Nanobody mutations against a Flavobacteriaceae DUF4397 domain protein

The site on this DUF4397 domain-containing protein from Flavobacteriaceae posed a mixed chemical problem. A largely hydrophobic strand lay between loops rich in aspartate, glutamate, serine and asparagine, so a binder had to cover nonpolar surface while accommodating the charged and polar groups around it. All structures and binding outcomes described here were computed, and none was measured.

Target sequence: MKTKIMNKFINGFLIAASALALLSCDNNNIDPFGSAKLKVVNAAPNSGSQRFALANIPYISDLDFLDSSVSYLTVSSGNDLIAQYRDENDNDKYAEAKFNLDDDQNYTVYLTGESRDEAAVRLYQDNLSAPASGKAKIKFIHLSGGAPSSLTFSDDKGTVLTSNLERYNQSGYTEINAGSLTIQVNGAGQSQILATLESEEFTAGKIYTVYLIGSTSSTLSIHTITHN

Starting nanobody (VHH): QVQLVQSGGGLVQAGGSLRLSCAASVRDVKSNYAGWYRQAPGKQRELVADINKSGKTDYADSGKGRFTISRDNAKNTVYLQMNRLKPEDTAVYYCHALPSKKGSPAAWGQGTQVTVSS

The two are predicted to dock like this:
């Protein structure tokens, strides 16, 4: 029913407001009945303080390099949602990208790059199912423009944790014993250690992402995110 | 944890002015970002104006030149001065703030009706 019911109201005082709500549901590809969980990370050196928005709604401010949201944010699910980081100092857009967020899924979004010209926004789906008793679980993400395109991550005893991890891809999950672990990265098939994460503590029941950043071979570094 | 209390608004004739206020709770909350949004019936919530941590402002085209956002840090209050109001400015206006505490979620005010007649 299109005509007089929908157009006769000031301030939406009638049941025809339900039809207006349906029209609103078609805007910006937001699913009005769905939600997703989103963890937000600033992994961009030299980015300053960042403000993050999804679908034009800001959610987190004062996000410095290596900061992340304290927990997963509840956000709208939907298609072609714009995820945007904005520089708090000049209030200008720093980087953005469009993503689909499926209902009831968990994601982490990263700002990457060592300058505004190199900046990119990258989204990865998380699996938060618990690891086996006494274990932690880890996935790896290649977020470096300056490292070789294919990587191997290993511990300092030579145990391979993931191999052939291509640039801007994530690995599957690997379960490890709880405790301290030193993680090293090298180009796939190469022996030179490019970066090391020393003596990182991994707690039983916890889920981690280990990621490599750096826009040049001299600025590579490994960092972690705890998801739970 | 952050509470935003809005005031101002109401009914005004076209050409008139209103000033909206949005005060943060006393709990040590200075916002890194504050914005005013509005929502008319049947439309999505849209940005009107915002102000960042350093005081830099941005305005939507619909209110540029007529609306001014400002902040009083001593009162933890953000204002929207709306001049030369038009009937198409009729909407519920919401303040939105991101607290300075890292990782804290955004807060919204409860909304203030602005109605601009003839």
């Amino acid at each position: 029913m299109k005509t007089k019911i929908m157009n006769k109201f000031i301030n939406g005082f009638l049941i025809a407001a339900s039809a207006l709500a349906l029209l609103s549901c078609d805007n910006n590809n937001i699913d009005p009945f769905g939600s997703a969980k989103l963890k937000v990370v600033n992994a961009a050196p030299n980015s300053g303080s960042q403000r993050f928005a999804l679908a034009n709604i800001p959610y987190i401010s004062d996000l410095d390099f290596l900061d992340s949201s304290v927990s997963y944010l509840t956000v709208s699910s939907g298609n072609d949602l714009i995820a945007q980081y904005r520089d708090e100092n000049d209030n200008d857009k720093y980087a953005e990208a469009k993503f689909n967020l499926d209902d009831d899924q968990n994601y982490t979004v990263y700002l990457t790059g060592e300058s505004r010209d190199e900046a990119a926004v990258r989204l990865y789906q998380d699996n938060l199912s618990a690891p086996a008793s006494g274990k932690a679980k880890i996935k790896f993400i290649h977020l470096s423009g300056g490292a070789p395109s294919s990587l191997t991550f290993s511990d300092d005893k030579g145990t391979v944790l993931t191999s052939n991890l291509e640039r801007y891809n994530q690995s599957g999950y690997t379960e490890i014993n709880a405790g301290s672990l030193t993680i090293q990265v090298n180009g796939a098939g190469q022996s030179q250690i490019l970066a090391t994460l020393e003596s990182e503590e991994f707690t039983a029941g916890k889920i981690y992402t280990v990621y490599l950043i750096g826009s040049t071979s001299s600025t590579l570094s490994i960092h972690t995110i705890t998801h739970n | 944890q952050v509470q935003l209390v809005q005031s101002g608004g109401g009914l005004v004739q076209a050409g008139g002015s209103l000033r909206l206020s949005c005060a943060a709770s006393v709990r040590d909350v200075k916002s890194n970002y504050a914005g005013w949004y509005r929502q008319a019936p049947g439309k999505q919530r849209e940005l009107v104006a915002d102000i960042n941590k350093s005081g830099k402002t941005d305005y939507a085209d619909s209110g540029k030149g007529r609306f001014t956002i400002s902040r009083d840090n001593a009162k933890n209050t953000v204002y929207l001065q709306m001049n030369r109001l038009k009937p198409e400015d009729t909407a519920v206006y919401y303040c939105h703030a991101l607290p300075s505490k890292k990782g804290s979620p955004a807060a919204w005010g409860q909304g203030t009706q602005v109605t601009v007649s003839s």

Residues are numbered sequentially along each chain, without an antibody numbering scheme. In the starting model, the binder's CDR3 lay along the target strand from P58 to I60 and reached the acidic residues D62, D64 and D67. CDR1 met target R51, P58 and S61, while CDR2 faced target E88 to N91. Each mutant was built on and compared with the best design so far, called the incumbent.

Mutant 1. S31I in CDR1 and K56R in CDR2 were made together. S31 had no steady target contact, and K56 hydrogen-bonded to the backbone of target D90. The predicted effect on binding, relative to the starting design, was to improve it. I31 made no steady contact either, while R56 kept the hydrogen bond and also packed against D90. The binder shifted, losing the salt bridge from its K102 to target D64 and the backbone hydrogen bond from its A106 to target Y59. Arginine's broad guanidinium group may have suited the acidic loop, but neither mutation was tested alone, so neither could be given the credit. Both were carried forward.

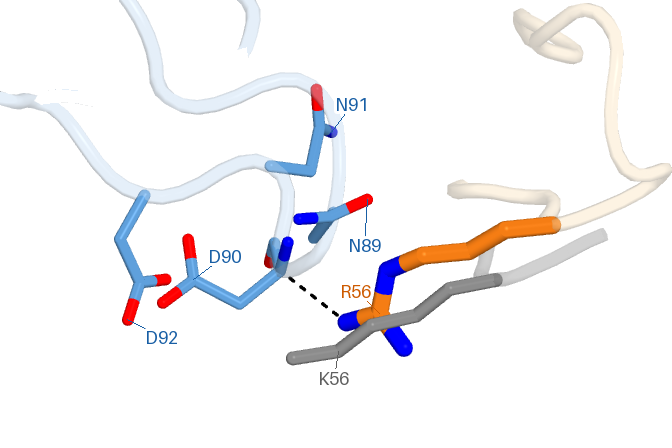
K56R beside target N89, D90, N91 and D92, with the old side chain in gray, the new one in orange and target residues in blue. The close-ups each come from a single predicted structure, whose polar contacts are dashed; the description keeps to bonds found in a majority of the models.

Mutant 2. Y33F removed the hydroxyl from a CDR1 ring that packed against target R51 and P58. Predicted binding went up. F33 kept both partners, and the binder settled into a new position. Its N32 traded a hydrogen bond to target S61 for packing and gained a hydrogen bond to target E88, while the backbone of its P99 bonded to S61. Binder N52 and D58 lost their hydrogen bonds to target E88 and N91, respectively. The ring probably supplied the useful contact, and the hydroxyl may have been costly to bury. This mutant became the incumbent.

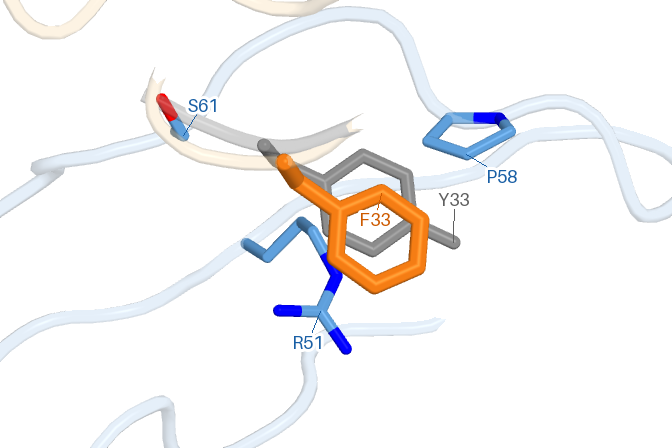
Y33F with target R51, P58 and S61.

Mutant 3. H96W and L98V changed CDR3 at two positions. H96 packed on target P58 and hydrogen-bonded to its backbone, while L98 lay against target R51 and the stretch from P58 to S61. The mutant was expected to bind far less avidly than the incumbent. It could not be placed on the target with confidence, so no new contacts could be read. Tryptophan may have crowded the strand, or valine may have been too short to cover it, but the two effects could not be separated. Both mutations were dropped.

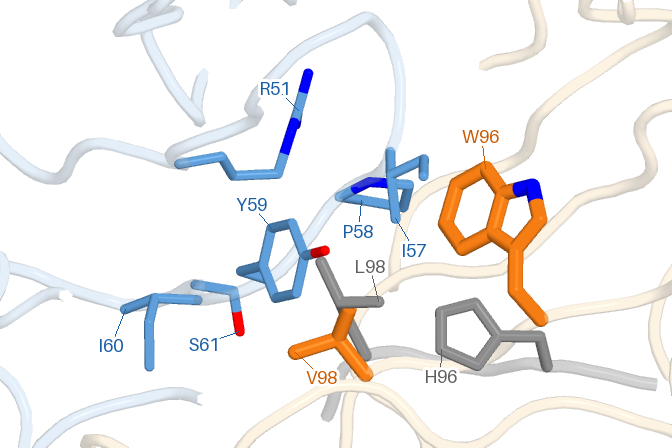
H96W and L98V with target R51 and I57 through S61.

Mutant 4. N52D put a negative charge on a CDR2 residue that only grazed target N91. With this mutation, the modelled result was an improvement in binding. D52 itself made only slight contact with target R51 and N91, but the binder moved. Its K53 formed a salt bridge with target E88, and its R56 and K102 gained hydrogen bonds to the backbones of target N89 and D62, respectively. Binder P105 no longer packed on target L73. The gain may have been indirect, with the carboxylate drawn toward R51 or helping to orient the basic side chains of CDR2. N52D joined the incumbent.

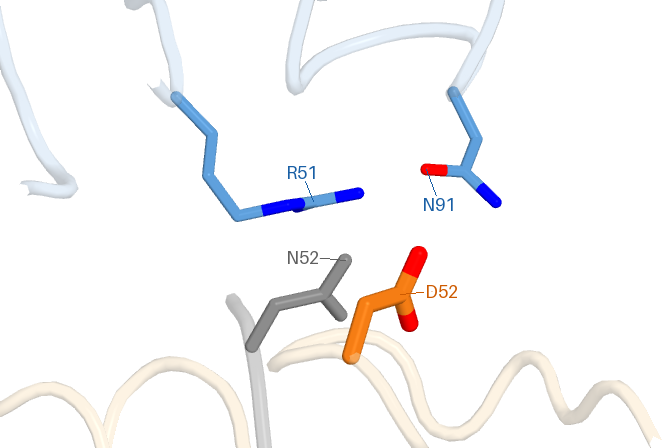
N52D with target R51 and N91.

Mutant 5. L98F enlarged the CDR3 leucine that covered target R51 and P58 through S61. The binder's predicted hold on the target was far weaker. F98 touched the same residues, but the binder shifted and lost the contacts of its N32 and P99 with target S61, along with the K53 salt bridge to target E88. The rigid ring probably fitted poorly in a space that suited leucine and displaced its neighbours. L98 was retained.

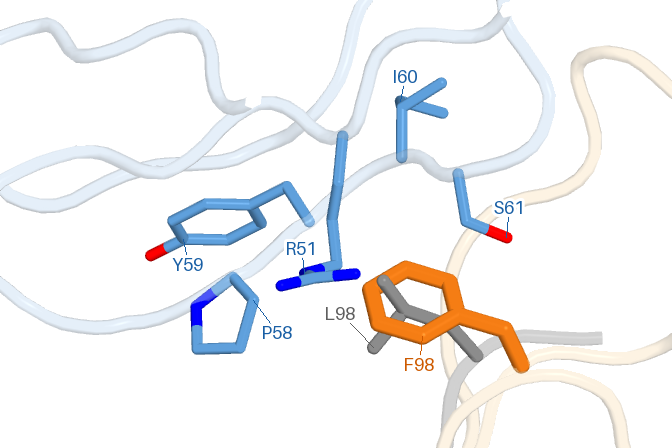
L98F with target R51 and P58 through S61.

Mutant 6. G103K added a long, basic side chain to a CDR3 glycine whose backbone hydrogen-bonded to that of target V70. Its computed effect was to reduce binding greatly. K103 packed on V70, but the backbone bond was gone. Also lost were binder N32's packing on target S61, K53's salt bridge to target E88 and K102's hydrogen bond to target D62. Glycine probably allowed a close approach or a backbone conformation that lysine could not match. The incumbent stood.

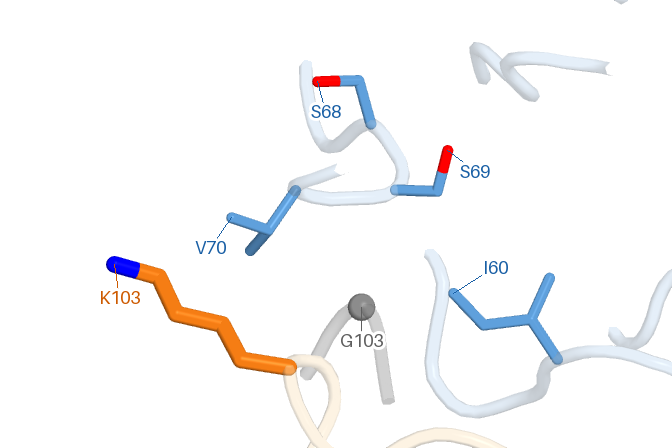
G103K with target I60, S68, S69 and V70.

Mutant 7. N32K replaced the CDR1 asparagine that packed on target S61. Predicted binding fell sharply. K32 packed on target D62 and formed salt bridges with both D62 and E88. However, the shifted binder lost the K53 salt bridge to E88, the P99 backbone bond to target S61 and the packing of framework Y37 on target I57. The lysine may have competed with K53 and pulled the binder off the strand, a cost its new charge pairs did not repay. N32 stayed.

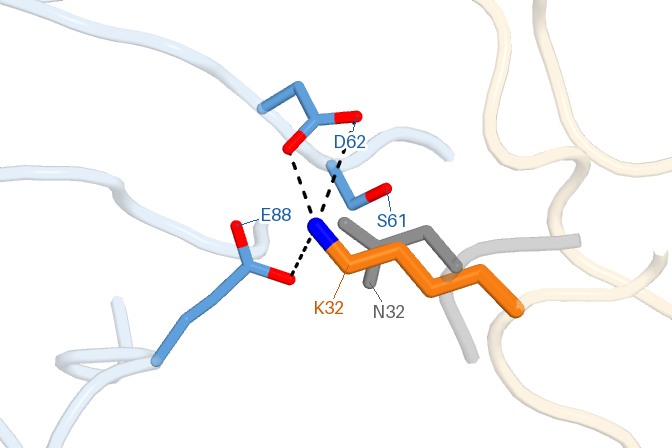
N32K with target S61, D62 and E88.

Mutant 8. G103Q placed a neutral, polar side chain on the glycine that paired with the backbone of target V70. This mutant was expected to bind less avidly than the incumbent. Like lysine, Q103 packed on V70 without the backbone hydrogen bond. Binder N32 switched from packing on target S61 to hydrogen bonding, and the salt bridges from K53 to target E88 and from K102 to target D62 disappeared. The penalty was smaller than with lysine, but the shared loss suggested that the side chain itself was a problem, even without a charge. G103 was kept.

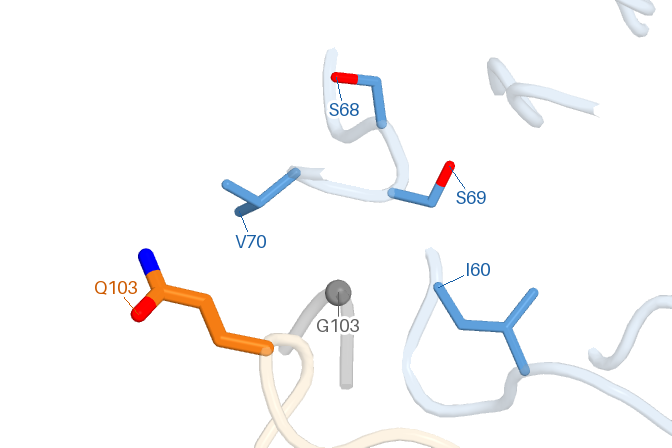
G103Q with target I60, S68, S69 and V70.

Mutant 9. D58N neutralized a CDR2 aspartate that only brushed target K2. The model indicated essentially no change in binding. N58 had no steady target contact, and although the binder shifted, no other contacts were gained or lost. The charge at this peripheral position apparently contributed little. The mutation was not adopted.

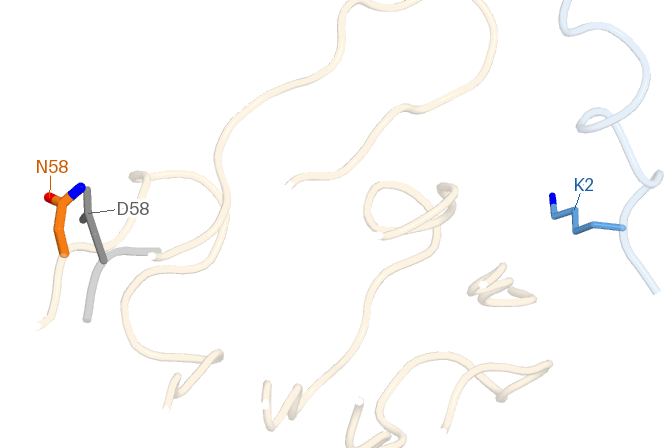
D58N with target K2.

Mutant 10. N32K and G103K were combined, replacing the residues that packed on target S61 and bonded to the backbone of target V70. The modelled grip on the target was much weaker. K32 again formed salt bridges with target D62 and E88, while K103 now packed on target D67 without the bond to V70. Framework W108 gained packing on target I57, but binder L98 and P99 lost contact with S61, and K53 lost its bridge to E88. Each mutation had been harmful alone, and the extra positive charge evidently did not make up for the disturbed fit. Neither was kept.

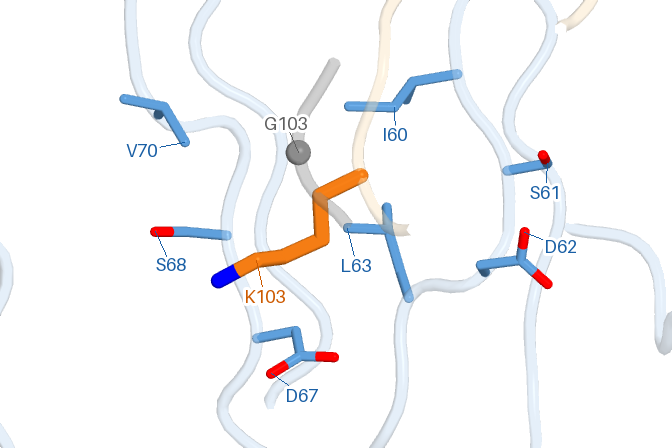
G103K in the double mutant, with target I60 through L63, D67, S68 and V70.

Mutant 11. P105I replaced a CDR3 proline that lightly touched target Y59, I60 and L73. Relative to the incumbent, its predicted effect was to reduce binding. I105 did pack on I60 and L73, but the binder moved and its K53 lost the salt bridge to target E88. Proline restricts the backbone, and its role in shaping CDR3 may have been worth more than the added hydrophobic contact. P105 remained.

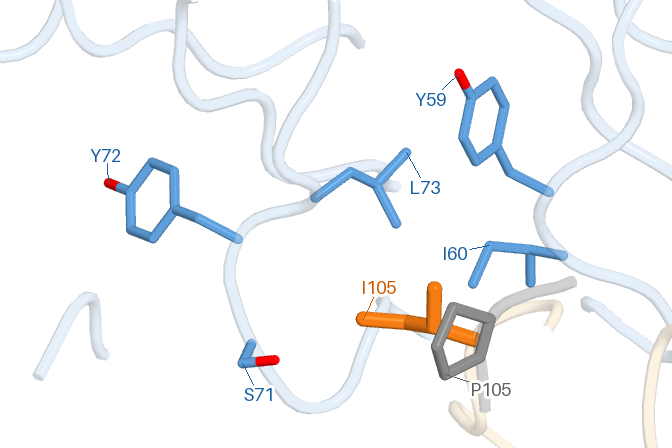
P105I with target Y59, I60, S71, Y72 and L73.

Mutant 12. H96D replaced the CDR3 histidine that packed on target P58 and hydrogen-bonded to its backbone. Computed binding went down. D96 scarcely reached P58, and binder K102 lost its packing on target D62 as the binder shifted. Aspartate is shorter than histidine and normally cannot donate a hydrogen bond from its side chain, which probably left it unable to fill either role. The incumbent was unchanged.

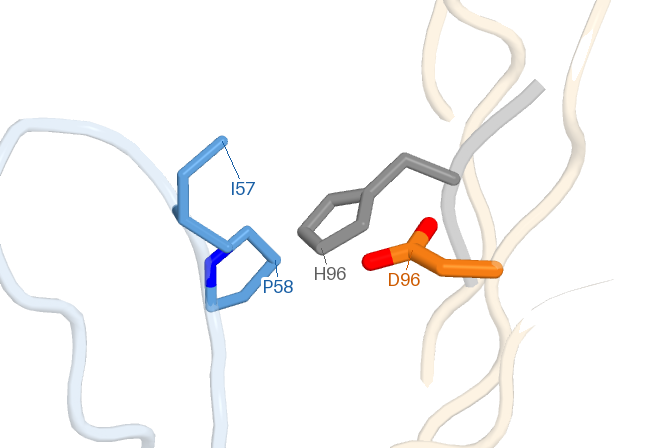
H96D with target I57 and P58.

Mutant 13. L98F was paired with K101R, also in CDR3. L98 covered target R51 and P58 through S61, whereas K101 had no steady target contact. The mutant was predicted to bind far less avidly than the incumbent. F98 kept the leucine's partners, and R101 found none. The displaced binder lost N32's packing on target S61, F33's packing on target P58 and K53's bridge to target E88. Since L98F alone had caused a large loss, it was the likely cause here, and arginine offered no evident rescue. Both were discarded.

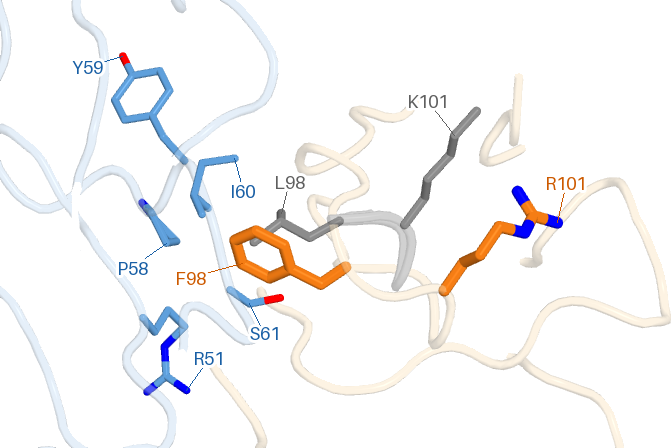
L98F and K101R with target R51 and P58 through S61.

Mutant 14. S54D added a carboxylate at a CDR2 position that had no steady target contact in the incumbent. The expected result was no real change in binding. D54 made only glancing contact with target E88 and N89. Binder K53 lost its salt bridge to E88, which suggested that this bridge was dispensable and that its loss alone did not explain the weaker mutants. S54 was left in place.

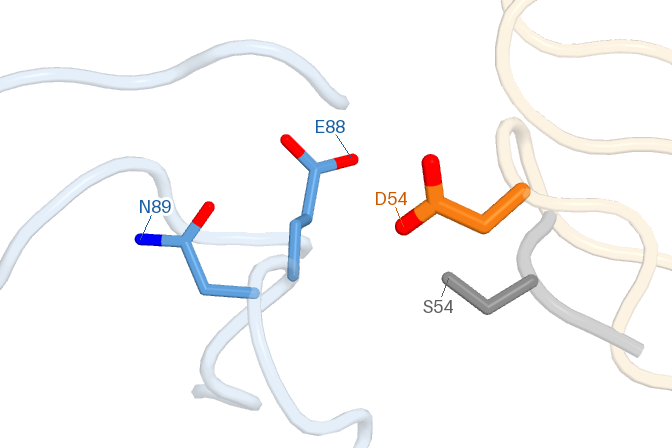
S54D with target E88 and N89.

Mutant 15. F33L exchanged the CDR1 ring on target R51 and P58 for an aliphatic side chain. The binder's predicted hold was weaker. L33 still packed on both residues, and framework W108 gained contact with target I57. However, the binder shifted, K53 lost its bridge to target E88, and K102 lost both its packing and its salt bridge with target D62. A flat ring probably seated against arginine and proline better than a branched chain did. F33 was retained.

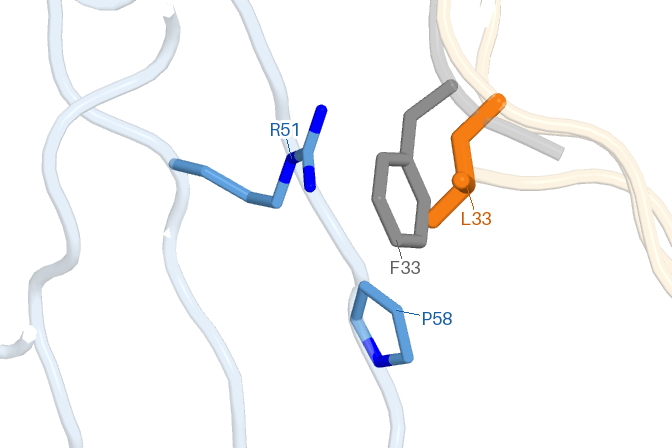
F33L with target R51 and P58.

The best design overall was mutant 4, which carried S31I, Y33F, N52D and K56R. It was predicted to bind far better than the starting design, and its interface was modelled with confidence.

Final sequence: QVQLVQSGGGLVQAGGSLRLSCAASVRDVKINFAGWYRQAPGKQRELVADIDKSGRTDYADSGKGRFTISRDNAKNTVYLQMNRLKPEDTAVYYCHALPSKKGSPAAWGQGTQVTVSS

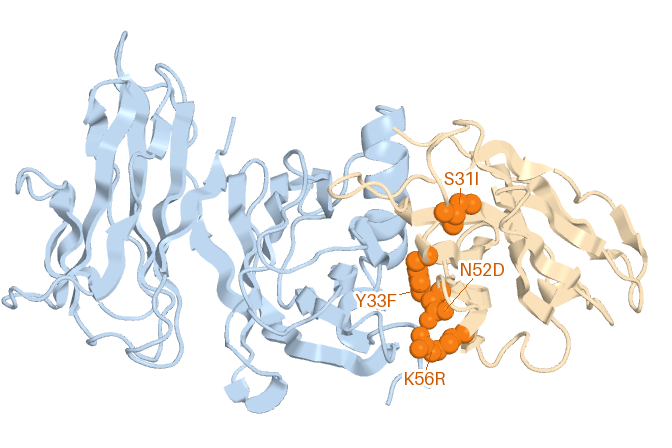
The whole final complex, with the target in pale blue, the binder in pale orange and the side chains that differ from the start as orange spheres.

The predictions favored a binder that fitted closely over target R51 and the stretch from I57 to S61. On the binder, that meant phenylalanine at 33, leucine at 98 and a histidine at 96 able to bond to the backbone of target P58, supported by N32 against S61 and Y37 against I57. Backbone hydrogen bonds from binder P99, G103 and A106 to target S61, V70 and Y59 completed this core, and glycine at 103 and proline at 105 were preferred to the replacements tried.

Around the core, the favored design placed binder K102 among target D62, D64 and D67, K53 near target E88, and R56 along target N89 to N91. Aspartate was preferred to asparagine at binder position 52, while positions 54 and 58 tolerated the changes tested. The predictions argued against a ring at 98, aspartate at 96, tyrosine or leucine at 33, side chains at 103 and lysine at 32. Despite the acidity of the site, they favored preserving the fit along the strand over adding salt bridges or packing that disturbed it.